A proline in a surface loop sits at the heart of the site where a nanobody meets its target, a YdhG-like domain-containing protein from Hahellaceae.

Target: MTTERIETLLNDIRSLNEEHFAIADKLRQLALAANPDVAEEVKYGGILFSIAGSPFCGIFSYAKHVSIEFSHGATLPDAECSLAGNGKYRRHLKLHTVEDIESKRVESFIALVSRLVNPLS

Starting nanobody: QVQLVESGGGLVQAGGSLRLSCGASGTFVSLLAVGWYRQASGKQRELVASITSLGITGYADSVKGRFTISRDNAKNTVYLQMNSLKPEDTAVYYCKAIIRSGSYIGHYWGQGTQVTVSS

Modelled complex:
């Protein structure tokens, strides 16, 4: 089921790169912590997070980094210009170490994008 | 084993108050996101209040201004303060939490606690 597929993906990431696993595991915890109704699924080789069927972010492990992609990242306040991407809506952050999660304020971005799709106010 | 335990339900007159608690049992567990849901007889369960690990709250319109969700991370407990209760608040109240225990993160429901508001 979905939990089994998530665990399989994370184990595969760990077998290839311990730092990428540490990053992905922490990012997953932050995304799930954003709302009690957050759903997660393996899609496009990563983990996609949604609330009430509306995706808000995804985690993707690549050869040299882990990316977190924000579905509506272009609408986020980003005074330090930390977010990357040139598309109409999507923005992302590249993470090379677990420390990058804090230094690039990933938890704050997750909180902001999750509120855009949250049915409560 | 991780369990969620609710308490604080009961019978109260309209205009009264109740405080619900939802505590996680087990060692080395962390509550991530938590929500209070309610289910009135013959109706679907609905989310009425939520709180994130950062303390960000959300409320359904039907309870906004009357209910307050809060958390105490040291006790792994979440509270729902229900003020100005109305008969339409009568329902079974459930807490749901996303809980980390070691390397596992899962979704957990409490057993439910009855809240009955009489006129």
């Amino acid at each position: 089921m979905t939990t089994e597929r998530i665990e399989t993906l994370l184990n595969d990431i760990r077998s290839l790169n311990e730092e990428h696993f540490a990053i992905a595991d922490k990012l997953r915890q932050l995304a799930l912590a954003a709302n009690p109704d957050v759903a997660e699924e393996v899609k496009y080789g990563g983990i996609l997070f949604s609330i009430a069927g509306s995706p808000f972010c995804g985690i993707f492990s690549y050869a040299k980094h882990v990316s977190i992609e924000f579905s509506h990242g272009a609408t986020l306040p980003d005074a330090e210009c930390s977010l990357a991407g040139n598309g109409k809506y999507r923005r992302h952050l590249k993470l090379h170490t677990v420390e990058d999660i804090e230094s690039k304020r990933v938890e704050s971005f997750i909180a902001l994008v999750s509120r855009l799709v949250n049915p409560l106010s | 084993q991780v369990q969620l335990v609710e308490s604080g339900g009961g019978l109260v007159q309209a205009g009264g108050s109740l405080r619900l608690s939802c505590g996680a049992s087990g060692t080395f567990v962390s509550l991530l996101a938590v929500g209070w849901y309610r289910q009135a007889s013959g109706k679907q369960r609905e989310l009425v209040a939520s709180i994130t690990s950062l303390g960000i709250t959300g409320y359904a319109d039907s309870v906004k201004g009357r209910f307050t969700i809060s958390r105490d991370n040291a006790k792994n407990t979440v509270y729902l303060q229900m003020n100005s209760l109305k008969p339409e608040d009568t329902a079974v109240y459930y807490c749901k939490a996303i809980i980390r225990s070691g390397s596992y993160i899962g979704h957990y429901w409490g057993q439910g606690t009855q809240v009955t508001v009489s006129s």

Every structure and binding verdict here comes from computation, not experiment. Numbering is sequential along each chain, with no antibody scheme.

That proline, target P36, lies against binder A33, S50 and I98. Binder K96 and R100 form salt bridges with target D37 and D25, respectively. Each design is built from and compared with the baseline, the best design so far.

Problem 1. Does I98R strengthen, weaken or preserve binding?

Solution. It greatly weakens predicted binding. The CDR3 isoleucine rests against target L32 and P36, whereas arginine yields no reliable complex. Charge probably suits this nonpolar patch poorly.

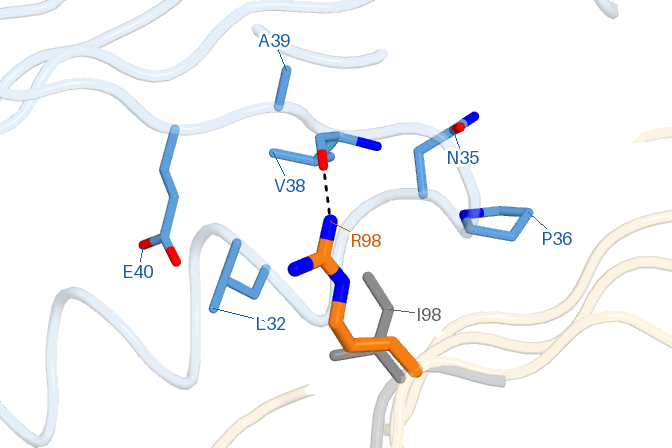
I98R near target L32 and P36, with the old side chain gray, the new orange and target residues blue. Throughout, dashed lines are the polar contacts of just the one model drawn; the description keeps to bonds found in a majority of the models.

Problem 2. Would S50R/R100K compromise the binder's hold?

Solution. Yes, severely, by prediction. Binder S50 touches target P36, while binder R100 pairs with target D25 and hydrogen-bonds to Q29. No dependable placement emerges; crowding at 50 or lysine's shorter reach could be responsible.

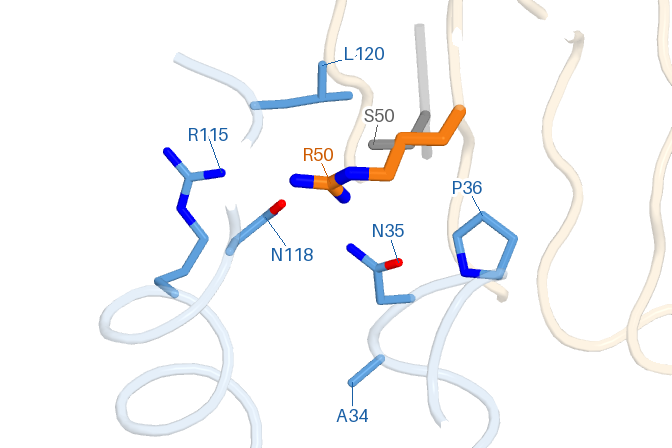
S50R beside target P36.

Problem 3. Could R100S/I105S boost affinity?

Solution. No, expected affinity falls sharply, and the binder's position becomes uncertain. The two CDR3 serines probably cannot replace arginine's bridge to target D25 and isoleucine's packing against target Q29 and L32.

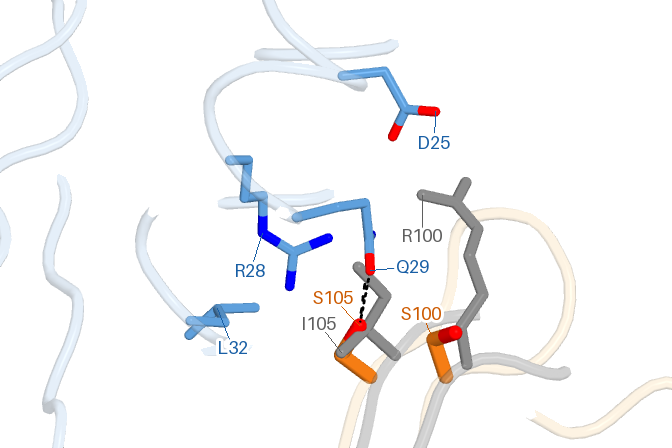
R100S/I105S near target D25, Q29 and L32.

Problem 4. Suppose S53N is introduced. What happens to binding?

Solution. Predicted binding improves, and this design becomes the baseline. The CDR2 serine grazes target A33; the longer asparagine also brushes target E107. Such faint contacts hardly explain the gain.

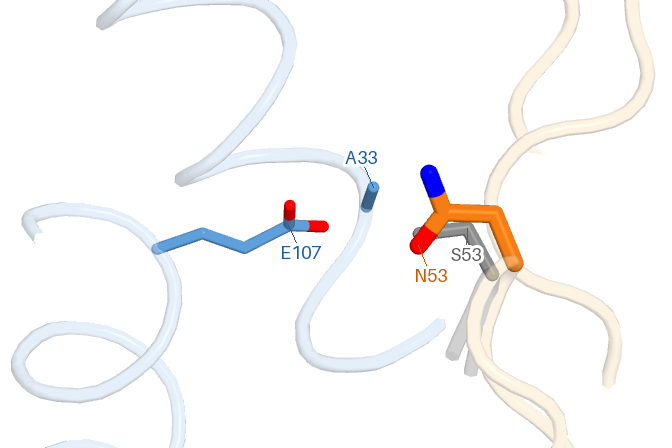
S53N with target A33 and E107.

Problem 5. How would you describe the impact of A33N/I98F?

Solution. Strongly negative, as computed, with no credible complex. Binder A33 nestles against target A33, N35 and P36, and binder I98 adjoins that proline. Either larger replacement might disturb the fit.

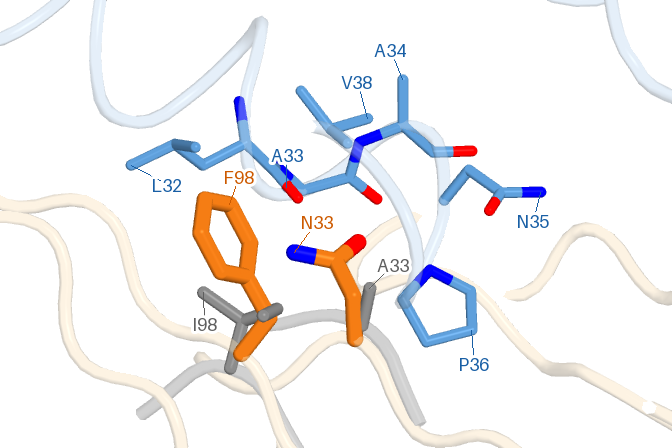
A33N/I98F overlaid on the baseline's pose, near target A33 and P36.

Problem 6. What is your best estimate of binding after G58S?

Solution. It is preserved, by this prediction. The CDR2 glycine skims target L120 and S121, and serine skims N118 and S121, trading one marginal contact for another. The baseline keeps glycine.

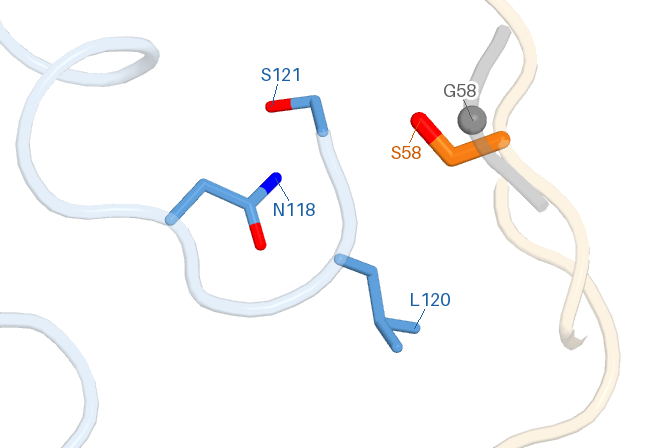
G58S near target N118, L120 and S121.

Problem 7. Would G58W loosen the binder's grip?

Solution. Yes, the modelled grip is far weaker. Tryptophan presses against target L120 and S121 and hydrogen-bonds to the L120 backbone. However, binder framework residues L47 and K64 lose their contacts with that pair, suggesting that the ring displaces more than it supplies.

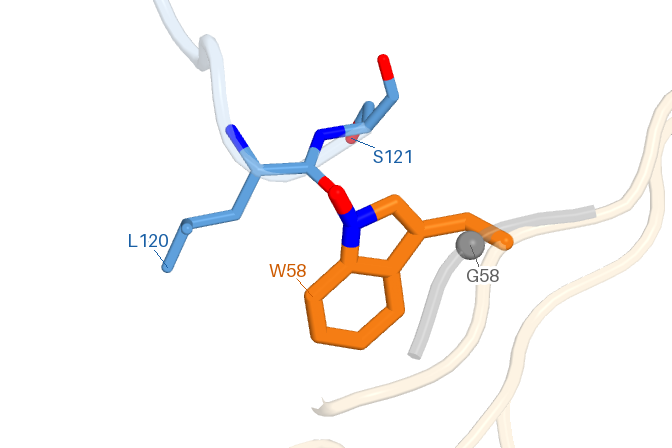
G58W beside target L120 and S121.

Problem 8. Could T52Y raise affinity?

Solution. No, predicted affinity drops steeply. The CDR2 threonine sits against target A34; tyrosine also reaches target N35 and hydrogen-bonds to N118. These additions do not explain the loss, though the ring may be too bulky here.

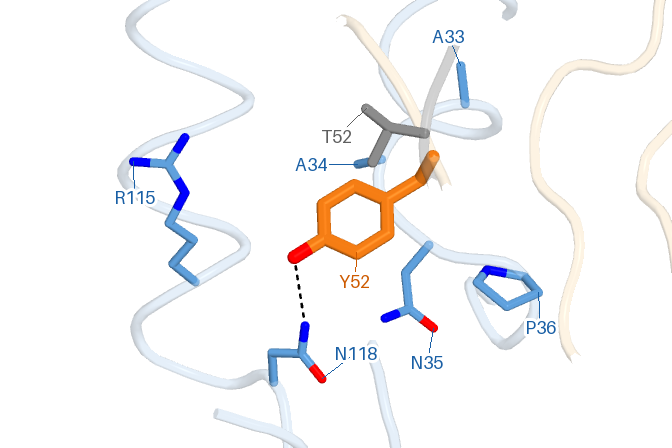
T52Y with target A34, N35 and N118.

Problem 9. Suppose the binder carries L32E/Y104L. What follows?

Solution. Much weaker binding is expected, with no settled arrangement. In the baseline, binder L32 leans on target Q29 and A33, and binder Y104 on target T3. Burying a charge or removing the ring could each be costly.

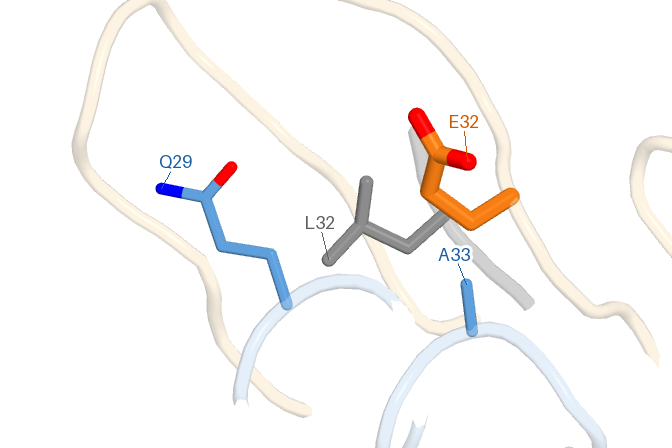
Binder L32E near target Q29 and A33.

Problem 10. What impact does G35E/R100Y have?

Solution. A heavily negative one, by prediction, leaving no trustworthy complex. Glutamate adds bulk and charge where the CDR1 glycine just reaches target P36, while tyrosine cannot form arginine's salt bridge with target D25. Either could matter.

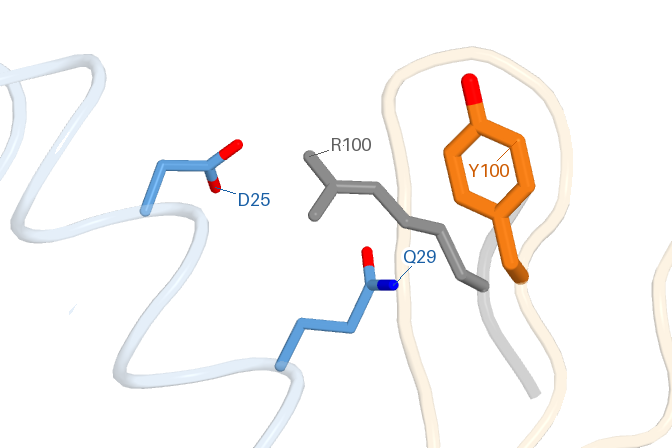
R100Y overlaid on the baseline's pose, near target D25 and Q29.

Problem 11. Is binding stronger, weaker or unchanged with A33W/I105L?

Solution. Far weaker, by the computed estimate, and the binder cannot be placed reliably. Tryptophan may overfill alanine's niche beside target P36, but leucine may also upset isoleucine's packing along target R28, Q29 and L32.

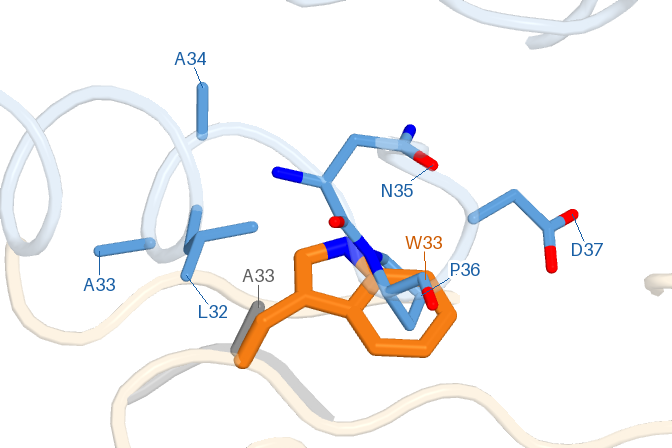
Binder A33W overlaid on the baseline's pose, near target A33, N35 and P36.

Problem 12. Would T52S compromise the hold?

Solution. No, the predicted hold tightens, and T52S joins S53N in the baseline. Both threonine and serine contact target A34, so contacts alone give no explanation. Together with T52Y, this suggests that position 52 prefers less bulk.

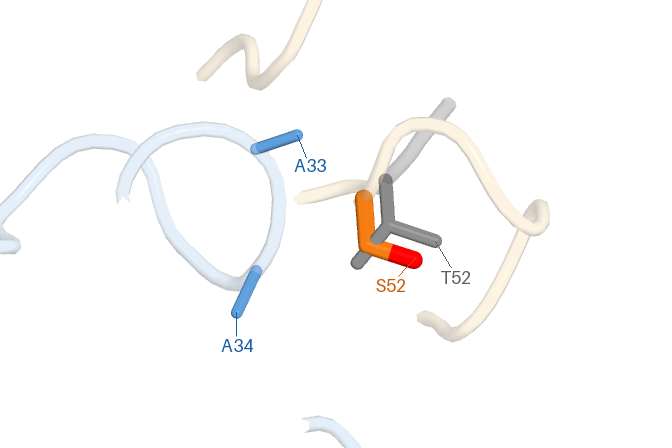
T52S beside target A33 and A34.

Problem 13. Could I56L enhance binding?

Solution. No, modelled binding stays level, and the baseline stands. The CDR2 isoleucine lies against target R115, whereas leucine only brushes A111 and R115. That packing apparently contributes little.

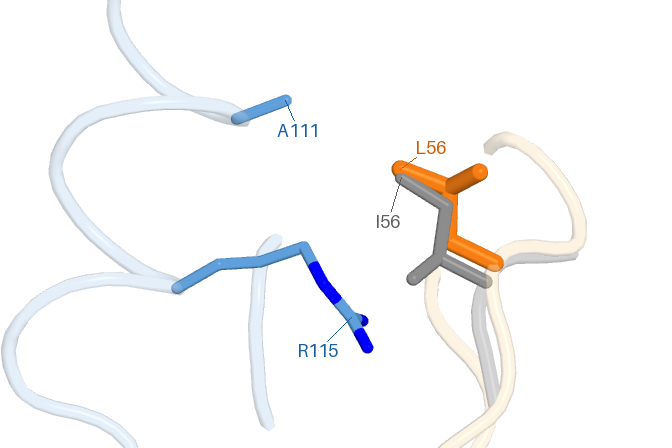
I56L near target A111 and R115.

Problem 14. Suppose R100Y is made alone. What happens?

Solution. Predicted binding weakens greatly. Tyrosine hydrogen-bonds to target D25 and touches Q29, but arginine's salt bridge to D25 and hydrogen bond to Q29 are gone. A neutral hydroxyl seems a poor substitute for positive charge here.

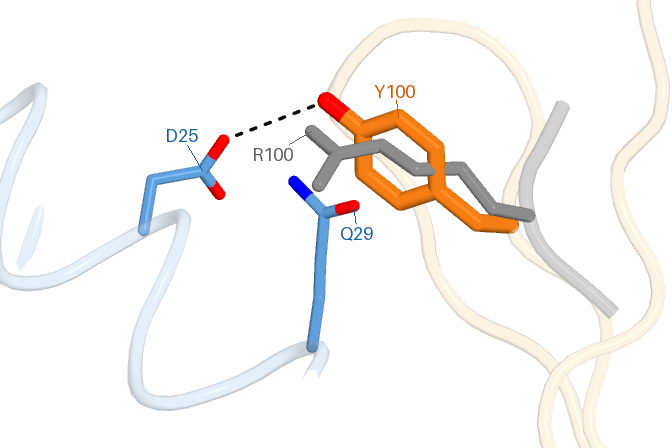
R100Y with target D25 and Q29.

Problem 15. How would you rate the effect of L54T/R100Q?

Solution. Very negative, as modelled. Glutamine keeps the hydrogen bond to target Q29 but forfeits the D25 bridge, and threonine scarcely reaches target E107, where leucine packs. Binder L32 and I98 also lose their packing against target Q29 and P36, respectively. Neither substitution can be blamed alone.

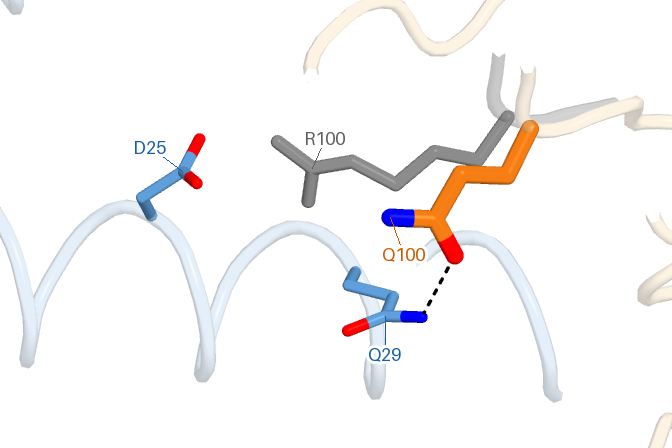
R100Q with target D25 and Q29.

Problem 16. With T52S now present, does G58S strengthen, weaken or preserve binding?

Solution. It again preserves predicted binding. Unlike glycine, serine here hydrogen-bonds to target N118 and packs against L120, yet brings no clear benefit. The baseline is unchanged.

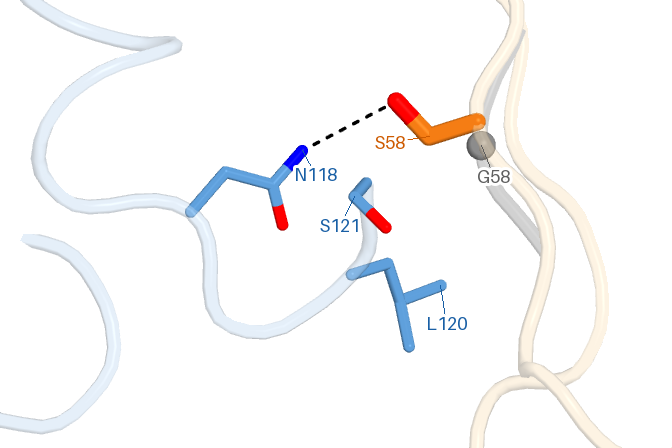
G58S beside target N118 and L120.

Problem 17. Would L54G/Y59F undermine the hold?

Solution. Yes, the expected hold weakens. Glycine gives up leucine's contact with target E107, while phenylalanine retains tyrosine's backbone hydrogen bond to target S121. Lost packing is a plausible cause, but the missing hydroxyl could also matter.

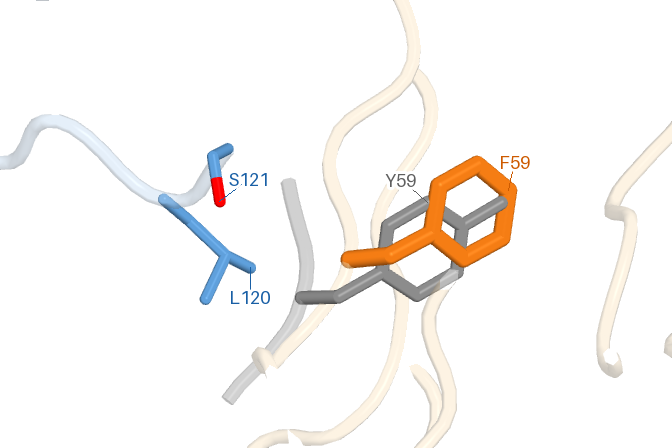
Y59F near target L120 and S121.

Problem 18. Could G58S/I98W boost affinity?

Solution. Yes, predicted affinity rises, and both substitutions enter the baseline. Where isoleucine packs only against target P36, tryptophan spans target L32, P36 and E40 and hydrogen-bonds to the V38 backbone. Serine again engages target N118 and L120.

Binder Y104 gains contact with target T3, binder H107 replaces K96 in bonding to the target P36 backbone, and binder Y59 loses its bond to target S121. Since G58S alone is neutral, tryptophan's broad ring and NH donor probably drive the gain, although serine may assist.

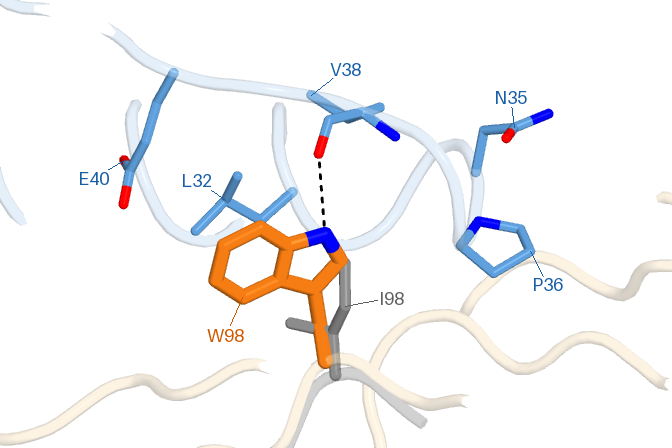
I98W among target L32, P36, V38 and E40.

Problem 19. Suppose I56Y/W98M is introduced. How does binding respond?

Solution. Computed binding weakens. Tyrosine meets target A111 and R115 more fully than isoleucine does, but of tryptophan's partners, methionine keeps only target L32. Binder K96 regains its bond to target P36, while binder I105 leaves target R28. Losing the tryptophan may outweigh the gains, though neither substitution is tested alone.

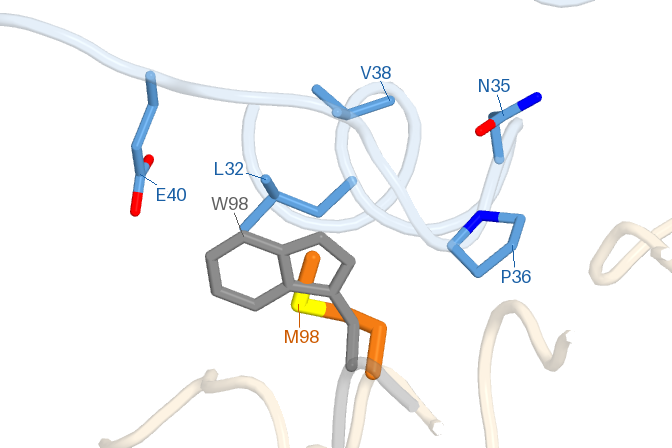
W98M near target L32, P36, V38 and E40.

The best design overall is T52S/S53N/G58S/I98W, predicted to bind far better than the start, with a confidently modelled interface.

Final nanobody: QVQLVESGGGLVQAGGSLRLSCGASGTFVSLLAVGWYRQASGKQRELVASISNLGITSYADSVKGRFTISRDNAKNTVYLQMNSLKPEDTAVYYCKAWIRSGSYIGHYWGQGTQVTVSS

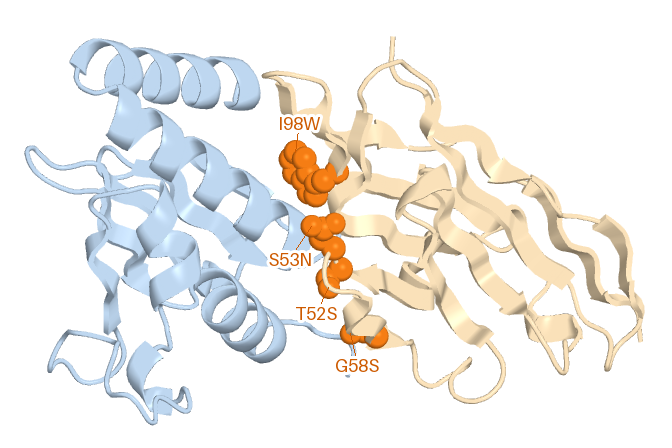
The final complex, with the target pale blue, the binder pale orange and side chains that differ from the start as orange spheres.

The predictions favor a binder that surrounds target P36, with tryptophan at 98 and small residues at 33 and 50. They favor arginine at 100 facing target D25 and Q29, and probably the existing nonpolar packing from binder L32, L54 and I105. The evidence for 32, 33, 50, 54 and 105 comes only from paired substitutions. Binder Y37 and K96 engage target D37, but are never varied.

In CDR2, the preference is for serine at 52, asparagine at 53, and glycine or serine at 58. The predictions argue against large rings at 52 or 58, arginine at 98, and removing the charge at 100, even when the replacement offers a new hydrogen bond.